Consider a methionine lying exposed on a helix, a greasy side chain with glutamates all around it. It marks the site we are exploring on a bacterial acyl carrier protein, and our binder is an antibody Fv. Every structure and binding outcome here is a computational estimate, and none has been measured.

The target sequence is: MSTFDKVKEVIVDKLGVEEDKIETSSSFVDDLGADSLDTVELIMQLEEEFGIEIPDESAEKMTTVQQAVDYIEENQ

The starting design is: VH: QVQLQQPGAELVKPGTSMKLSCKASGYTFTSYYMHWVKQRPGQGLEWIGMIRPGWGITKYNENFKSKATLTVDKSSSTAYMQFSSLTSEDSAVYYCVRHDLSTDINAIILAYWGQGTTLTVSS VL: DIVLTQSPASLAVSLGQRATISCRASESLQRYFLTNLHWYQQKPGQPPKLLIFRVSNLQSGIPVRFSGSGSRTDFTLTINPVEADDVATYYCHQSRPGLSTFGSGTKLEIK

Computed backbone of the complex, before any changes:
């Protein structure tokens, strides 16, 4: 499975969006309907599922699926 | 319903390598991290590391990176910890533990423990 | 690594009295609005059992005489009143992603 495929599983589980609505360019807030609490919980679940820490500064810049995928791949 | 089955005891000689097993049942094995925890007699708990069977992701306590290798056999729902070269300091109880993640709270909880394998390394 | 230091190492308490066990972290365990500090009970010959998660949340099936409190680096497990069934060793645990650490342990005895 690609990192994108793994991240997509977490997004579906956390946000409950349809899998086919999720693209690498998708914005968590604007395209996937996340509010600020959802975004924090998603970041924390990404941390747990990938076994990495995402500092607040990095998390603030992480607004799209691709940005999350890039961070995870760089910090595995 | 979640069950983690470990052998009760293992007796081995120093300098050998071996693999401890943990057979899981009652849940989707590939969807949850399996953790390993060491406890020497009369001592506290030491986290060794974790593996996500479906994704193949492993994380290790730095102190155990040269000692232990975590693997899985997905077809038998069995997690393994392999030792590189055993010494008397490896004599301990070893637990496999499946974590849980609360749906309302993103926290790793070590909720499901195996009964532990007592490893004795003796010449 | 995050070091969790528990005090005291052992504690003798009369039945019906209050037991207080401390856990101190080498750095703050707070992340966002959450603090992943948990408490476990271990009786001889058994694996640890989860008592309290995220500082103060009582695990299902655990008696209300167990409670947790604290923040950032200083945490407390309180048992009030202490009963004979509480003879065990108690561990705190922090669960950062990719790294878990246990406290040194506190052995509770009835005097």
């Amino acid at each position: 499975m690609s990192t994108f495929d793994k991240v997509k599983e977490v997004i579906v589980d956390k946000l409950g969006v349809e899998e086919d609505k999720i693209e690498t360019s998708s914005s968590f807030v604007d395209d996937l309907g996340a509010d600020s609490l959802d975004t924090v919980e998603l970041i924390m679940q990404l941390e747990e599922e990938f076994g990495i820490e995402i500092p607040d500064e990095s998390a603030e810049k992480m607004t799209t699926v691709q940005q999350a995928v890039d961070y995870i791949e760089e910090n595995q | 319903q979640v069950q983690l089955q470990q052998p009760g005891a293992e007796l081995v000689k120093p300098g050998t390598s071996m693999k401890l097993s943990c057979k899981a049942s009652g849940y989707t094995f590939t969807s949850y991290y399996m953790h390993w925890v060491k406890q020497r007699p009369g001592q506290g708990l030491e986290w060794i590391g974790m593996i996500r069977p479906g994704w193949g992701i492993t994380k290790y306590n730095e102190n155990f990176k040269s000692k232990a290798t975590l693997t899985v056999d997905k077809s038998s729902s069995t997690a393994y910890m392999q030792f590189s070269s055993l010494t008397s300091e490896d004599s301990a109880v070893y637990y496999c533990v499946r974590h849980d993640l609360s749906t309302d709270i993103n926290a790793i909880i070590l909720a499901y423990w195996g009964q532990g394998t007592t490893l004795t390394v003796s010449s | 690594d995050i070091v969790l230091t528990q005090s005291p190492a052992s504690l003798a308490v009369s039945l019906g009295q209050r037991a207080t066990i401390s856990c101190r972290a080498s750095e703050s365990l707070q992340r966002y609005f959450l603090t992943n500090l948990h408490w476990y009970q271990q009786k001889p010959g058994q694996p640890p059992k989860l008592l309290i998660f995220r500082v103060s949340n009582l695990q299902s099936g655990i008696p209300v005489r167990f409670s947790g409190s604290g923040s950032r680096t200083d945490f407390t497990l309180t048992i009030n009143p202490v009963e004979a069934d509480d003879v065990a060793t108690y561990y705190c645990h922090q669960s950062r992603p990719g790294l878990s650490t246990f406290g040194s342990g506190t052995k509770l005895e009835i005097k």

Numbering runs sequentially along each chain. Antibody residues carry VH or VL, and all others belong to the target. Initially, VL covers that methionine, M44, and forms salt bridges with E47 and E53, while VH gathers around E48, E49 and F50. In each round a script makes replacements in the baseline, the best design so far.

We begin with VH I108→M, in CDR-H3, where the isoleucine packs against E48. The modelled interface improves, and this becomes the baseline. Curiously, the methionine only grazes E48. Meanwhile VL F33 gains contact with M44 and VH N106 loses it, so the benefit may come from neighbouring loops settling differently.

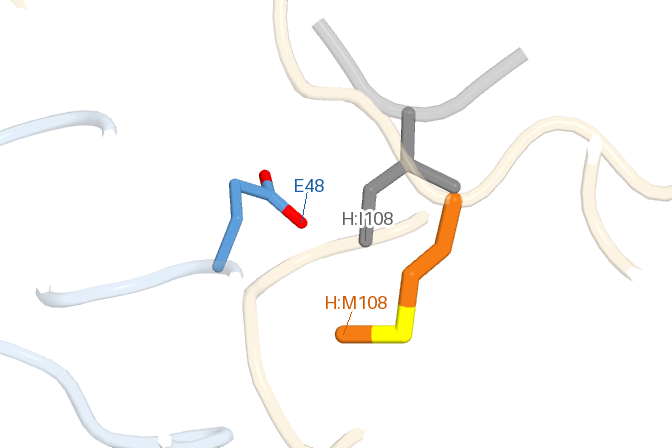
VH I108→M beside target E48, with the old side chain gray, the new one orange and target residues blue. Only one of the repeated predictions is pictured each time, with dashes for its possible hydrogen bonds; the text goes by what most predictions agree on, which may be fewer bonds.

Next comes VH I57→F + VL L34→E. The isoleucine, in CDR-H2, rests on F50, and the leucine, in CDR-L1, on M44. This pair scores far below the baseline, and no reliable pose emerges. A carboxylate is a poor partner for methionine, especially among acids, though the bulkier ring could also be responsible.

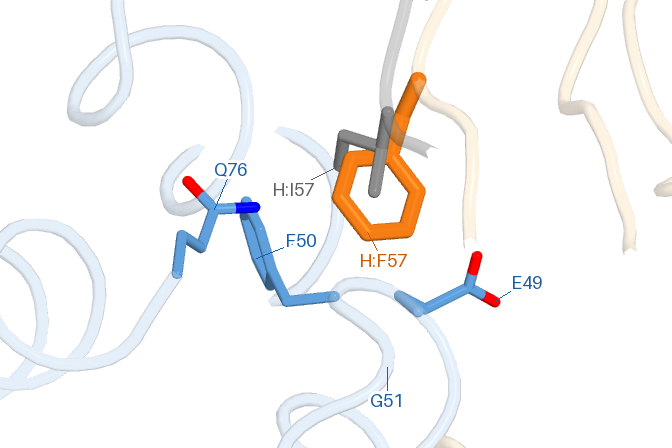
VH I57→F with target E49, F50, G51 and Q76.

Round three combines VH Y33→F + VL Y32→R + VL P97→G. The VH tyrosine packs on E49 and hydrogen-bonds to its backbone. The VL tyrosine covers V40, I43 and M44, and the CDR-L3 proline meets E47, E48, G51 and I52. The calculation strongly disfavors the result and cannot place it confidently. Losing a hydroxyl, charging a hydrophobic contact and loosening a loop are all plausible costs.

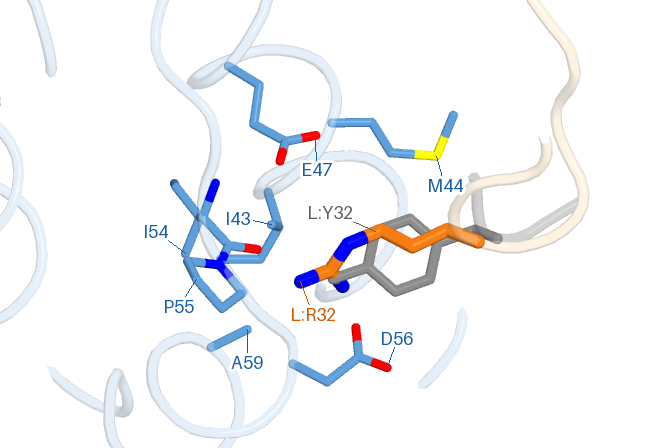
VL Y32→R overlaid on the baseline pose, near target I43, M44 and E47.

Now take VH K59→T + VH N106→T + VL Y32→I. The lysine lies against G51, the asparagine brushes Q45 and E48, and the tyrosine covers the patch around M44. The variant is predicted to bind much worse, with no dependable pose. Short, branched side chains may lack the reach of the lysine and tyrosine, but we cannot divide the blame.

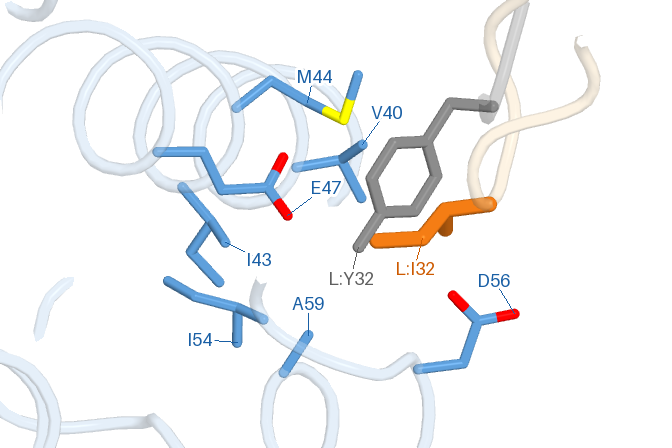
VL Y32→I with target V40, I43 and M44.

Round five makes one replacement, VH W55→F, where the CDR-H2 tryptophan spans K6, E49 and F50. By the score, it is greatly inferior, and the pose becomes uncertain. Aromatic character alone is evidently insufficient. The indole's broader face, or its hydrogen-bond donor, probably matters.

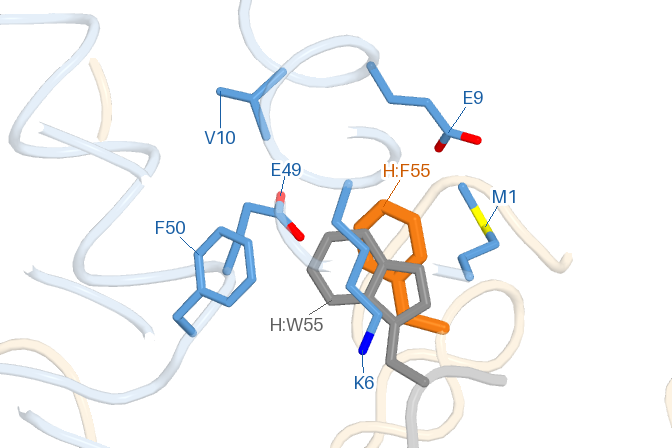
VH W55→F among target K6, E9, E49 and F50.

What about VH R52→H + VH N106→Q? The arginine forms a salt bridge with E49, while the asparagine lightly touches Q45 and E48. The pair scores about level with the baseline, which we keep. The histidine scarcely reaches E49, and the glutamine skims K14, E41, M44 and E48. Either that bridge is dispensable here or the glutamine compensates.

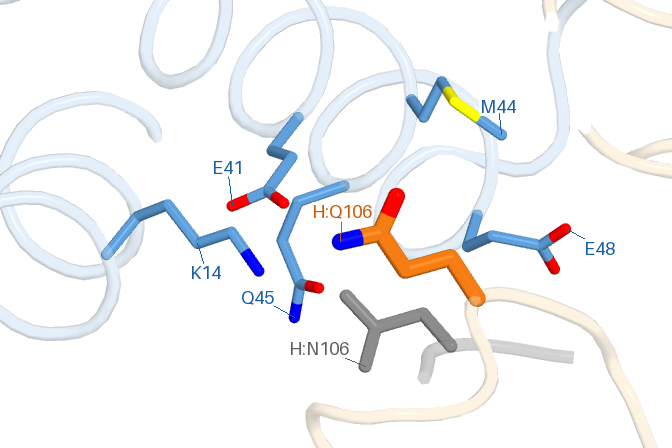
VH N106→Q near target K14, E41, M44 and E48.

We turn to VL P97→Y, at the proline nestled against E47, E48, G51 and I52. The modelled interface deteriorates sharply, leaving no trustworthy pose. Proline is compact and constrains its loop, so a tyrosine may crowd the end of the target helix, alter the loop's shape, or both.

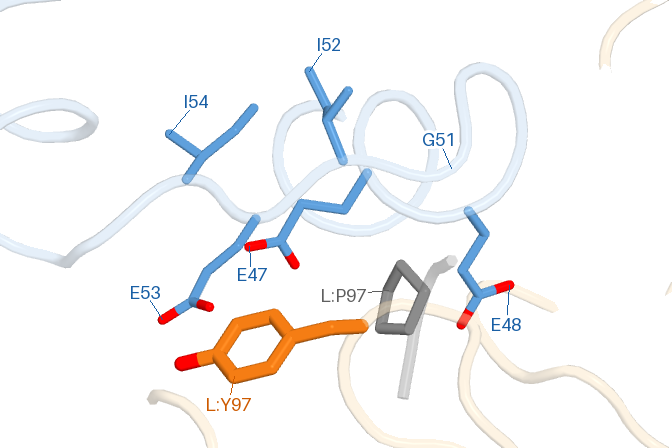
VL P97→Y with target E47, E48, G51 and I52.

Round eight brings VH N106→D + VL F33→N + VL R96→Q. The asparagine is a marginal contact, the phenylalanine packs on L37, V40 and M44, and the arginine pairs with E53. This variant scores far below the baseline and has no convincing placement. It adds negative charge and removes positive charge opposite an acidic surface, while also giving up a hydrophobic ring. Any of these could hurt.

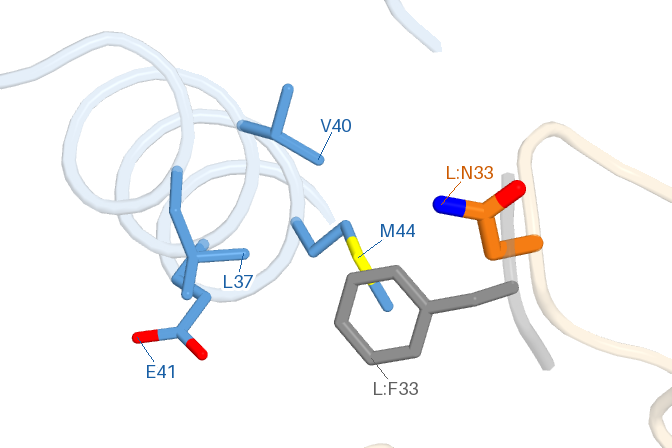
VL F33→N overlaid on the baseline pose, beside target L37, V40, E41 and M44.

With VH R52→H + VL Y32→I + VL P97→H, we revisit the bridge to E49, the cover over M44 and the proline near G51. Predicted binding is far worse, and the pose is unresolved. Since the same VH histidine was tolerated in round six, suspicion falls more on the VL replacements.

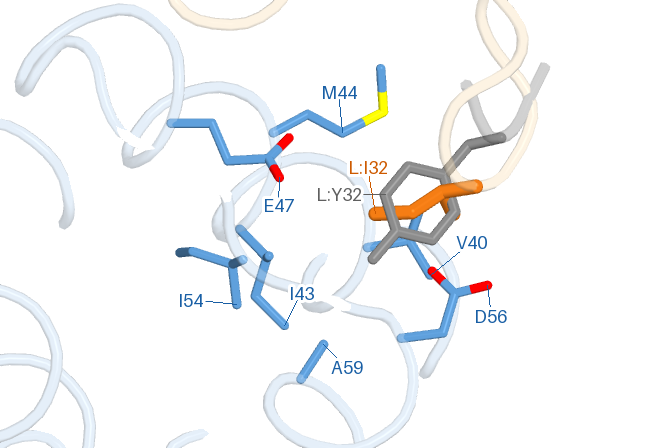
VL Y32→I with target V40, I43, M44 and E47.

Round ten, VH Y33→D + VH R52→F, changes two partners of E49, its backbone hydrogen bond and its salt bridge. The calculation heavily disfavors the pair and finds no firm pose. A likely difficulty is that E49 now faces another acid, with the neighbouring positive charge gone.

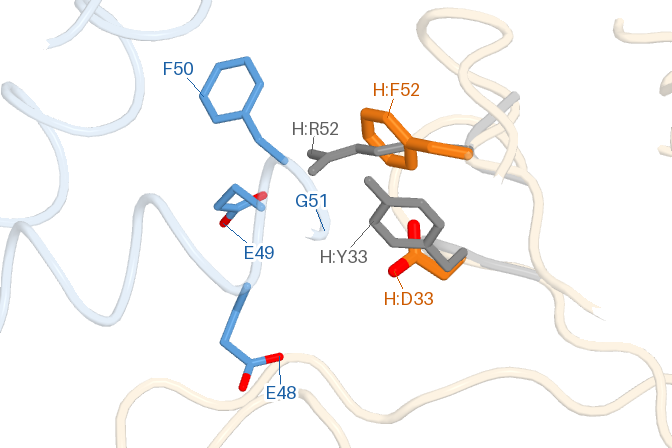
VH Y33→D + VH R52→F overlaid on the baseline pose, near target E48, E49 and F50.

Then we have VH R52→Y + VL R31→F + VL G98→T. The VH arginine pairs with E49. The VL arginine bridges E47 and D56 and hydrogen-bonds to the I54 backbone, while the glycine just touches G51. The design is markedly inferior by the score, without a reliable pose. Phenylalanine can make none of those polar interactions, which may explain much, though no replacement is isolated.

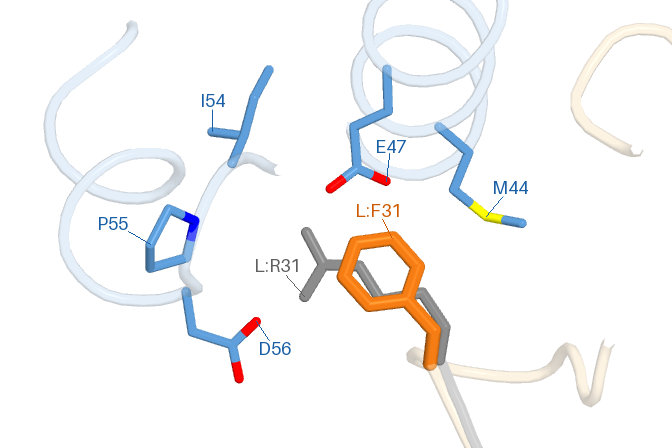
VL R31→F overlaid on the baseline pose, near target E47, I54 and D56.

Round twelve is VH R52→Y + VH W55→D + VL F33→Y. These positions contact, respectively, E49, the surface from K6 to F50, and the patch of L37, V40 and M44. The modelled interface deteriorates badly, and its geometry is uncertain. Given round five, losing the tryptophan may suffice, so we learn little about either tyrosine.

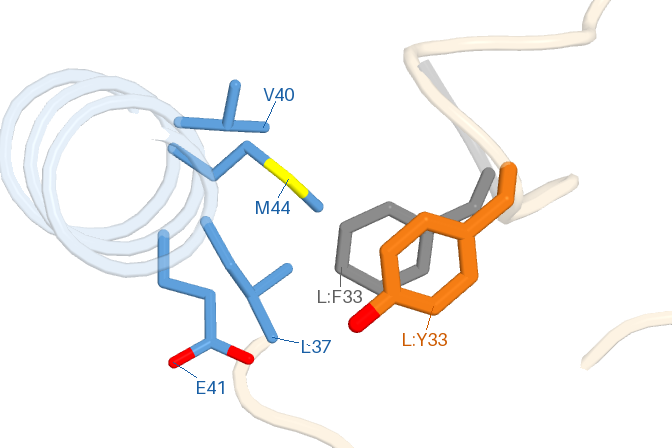
VL F33→Y overlaid on the baseline pose, with target L37, V40, E41 and M44.

Next is VL F33→Y + VL L99→R. The phenylalanine sits on that same patch, and the CDR-L3 leucine has no steady target contact. This design is predicted to bind better, and both replacements carry forward. The tyrosine retains the packing and adds a hydrogen bond to E41, while the arginine forms a salt bridge with E53. Each seems to exploit an available acid, but their contributions are inseparable.

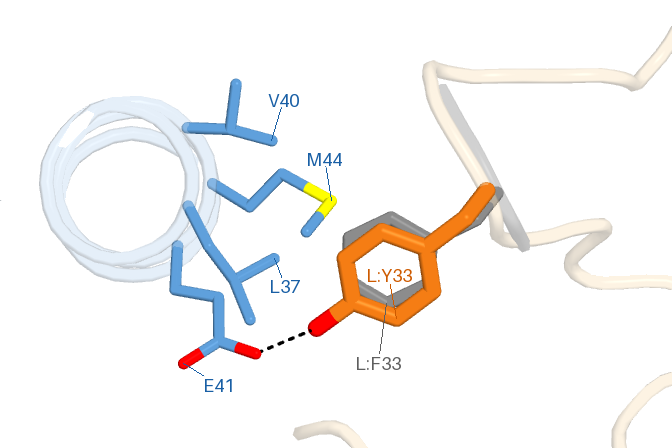
VL F33→Y beside target L37, V40, E41 and M44.

From there we try VL Y33→F + VL G98→E. The tyrosine holds that hydrogen bond to E41, and the glycine grazes G51. The score falls far below the baseline, with no confident placement. Phenylalanine served in earlier baselines, so the glutamate is the likelier culprit, bringing bulk and negative charge close to an acidic surface.

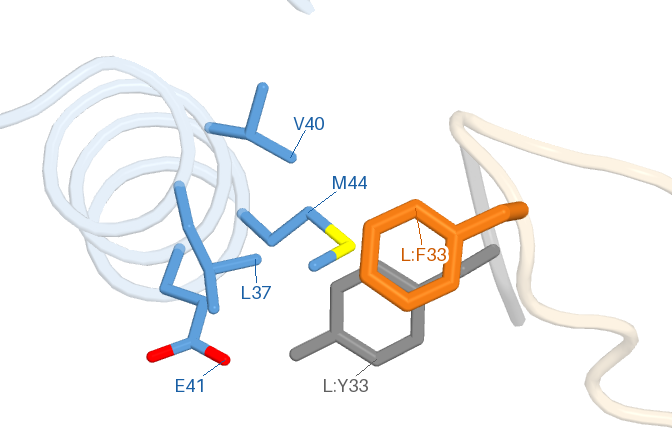
VL Y33→F overlaid on the baseline pose, near target L37, V40, E41 and M44.

Round fifteen is VH I57→L, at the isoleucine touching F50. The calculation disfavors it. Leucine still packs on F50, and VH W55 gains a hydrogen bond to E9, but VH R52 loses one to the E49 backbone. Branching may subtly position this loop, although the contacts give no clear explanation.

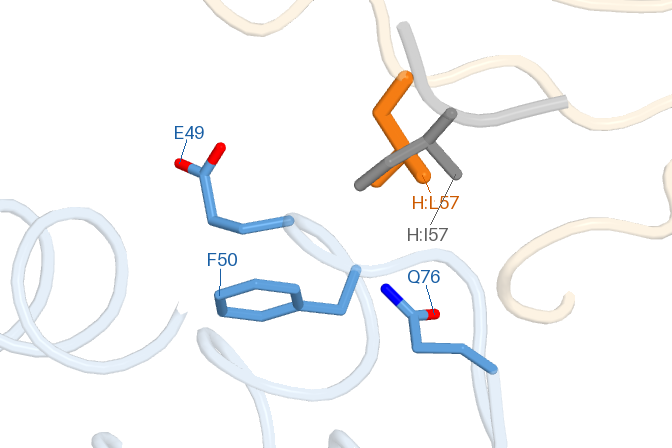
VH I57→L with target E49, F50 and Q76.

Now consider VH Y33→H + VH I57→L + VH T58→I. The tyrosine engages E49, the isoleucine meets F50, and the threonine has no steady contact. Predicted binding is essentially unchanged, so the baseline stays. Histidine preserves the E49 backbone hydrogen bond, leucine keeps F50, and position 58 remains uninvolved. VH R52 trades its backbone bond for a bridge to E9, VH W55 reaches M1 and E9, and VL Y33 loses M44. One of the accompanying replacements may offset the leucine's cost.

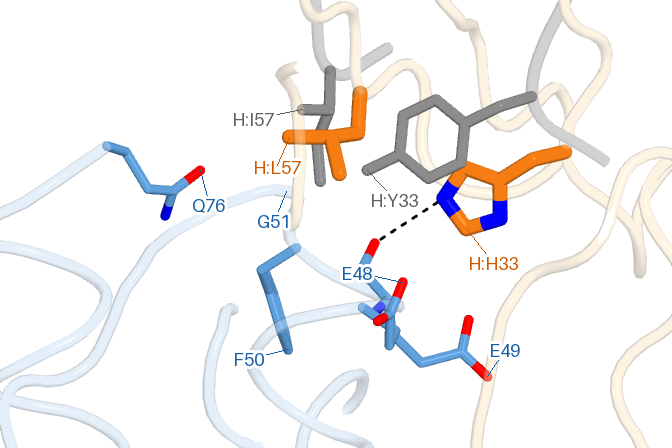
VH Y33→H + VH I57→L near target E48, E49, F50 and G51.

Round seventeen makes VH Y33→H + VH D100→P + VH L101→P. The tyrosine contacts E49, while neither CDR-H3 residue steadily touches the target. The variant scores above the baseline, and all three replacements are kept. Histidine again holds E49, VH R52 again exchanges its backbone bond for the E9 bridge, and VH W55 gains M1 and a hydrogen bond to E9. The prolines make no steady contact. They may stiffen the loop, and one removes a negative charge, but the credit belongs to the group.

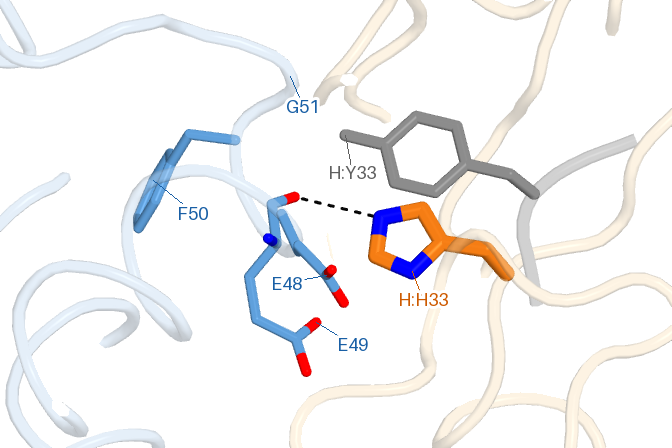
VH Y33→H with target E48, E49, F50 and G51.

That is our best design, carrying VH Y33→H + VH D100→P + VH L101→P + VH I108→M + VL F33→Y + VL L99→R. It scores far above the start, with a confidently predicted interface.

Its sequence is: VH: QVQLQQPGAELVKPGTSMKLSCKASGYTFTSYHMHWVKQRPGQGLEWIGMIRPGWGITKYNENFKSKATLTVDKSSSTAYMQFSSLTSEDSAVYYCVRHPPSTDINAMILAYWGQGTTLTVSS VL: DIVLTQSPASLAVSLGQRATISCRASESLQRYYLTNLHWYQQKPGQPPKLLIFRVSNLQSGIPVRFSGSGSRTDFTLTINPVEADDVATYYCHQSRPGRSTFGSGTKLEIK

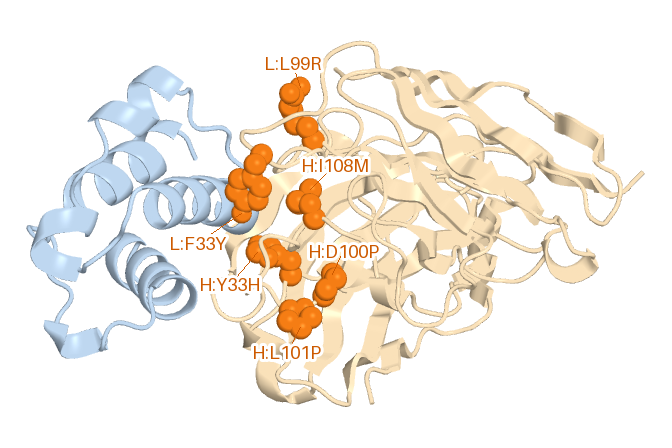
The final complex, with the target pale blue, the binder pale orange and side chains differing from the start as orange spheres.

So what does this target want? The predictions favor hydrophobic cover over L37, V40 and M44, supplied by VL Y32, VL Y33 and VL L34, with a hydroxyl reaching E41. They favor arginines facing the acids: VL R31 at E47 and D56, VL R54 at E48, and VL R96 and VL R99 at E53. VH R52 bridges E9 and E49, though it appears more negotiable. Around E49 and F50, they favor a hydrogen-bonding ring at VH 33, tryptophan at VH 55 and isoleucine at VH 57. Near G51, they favor the compact VL P97 and VL G98.

The clearest things to avoid are shrinking that tryptophan, putting a large ring in place of that proline and, more mildly, exchanging that isoleucine for leucine. Evidence from combined replacements also argues against adding acids at the interface or stripping the rings from the hydrophobic patch.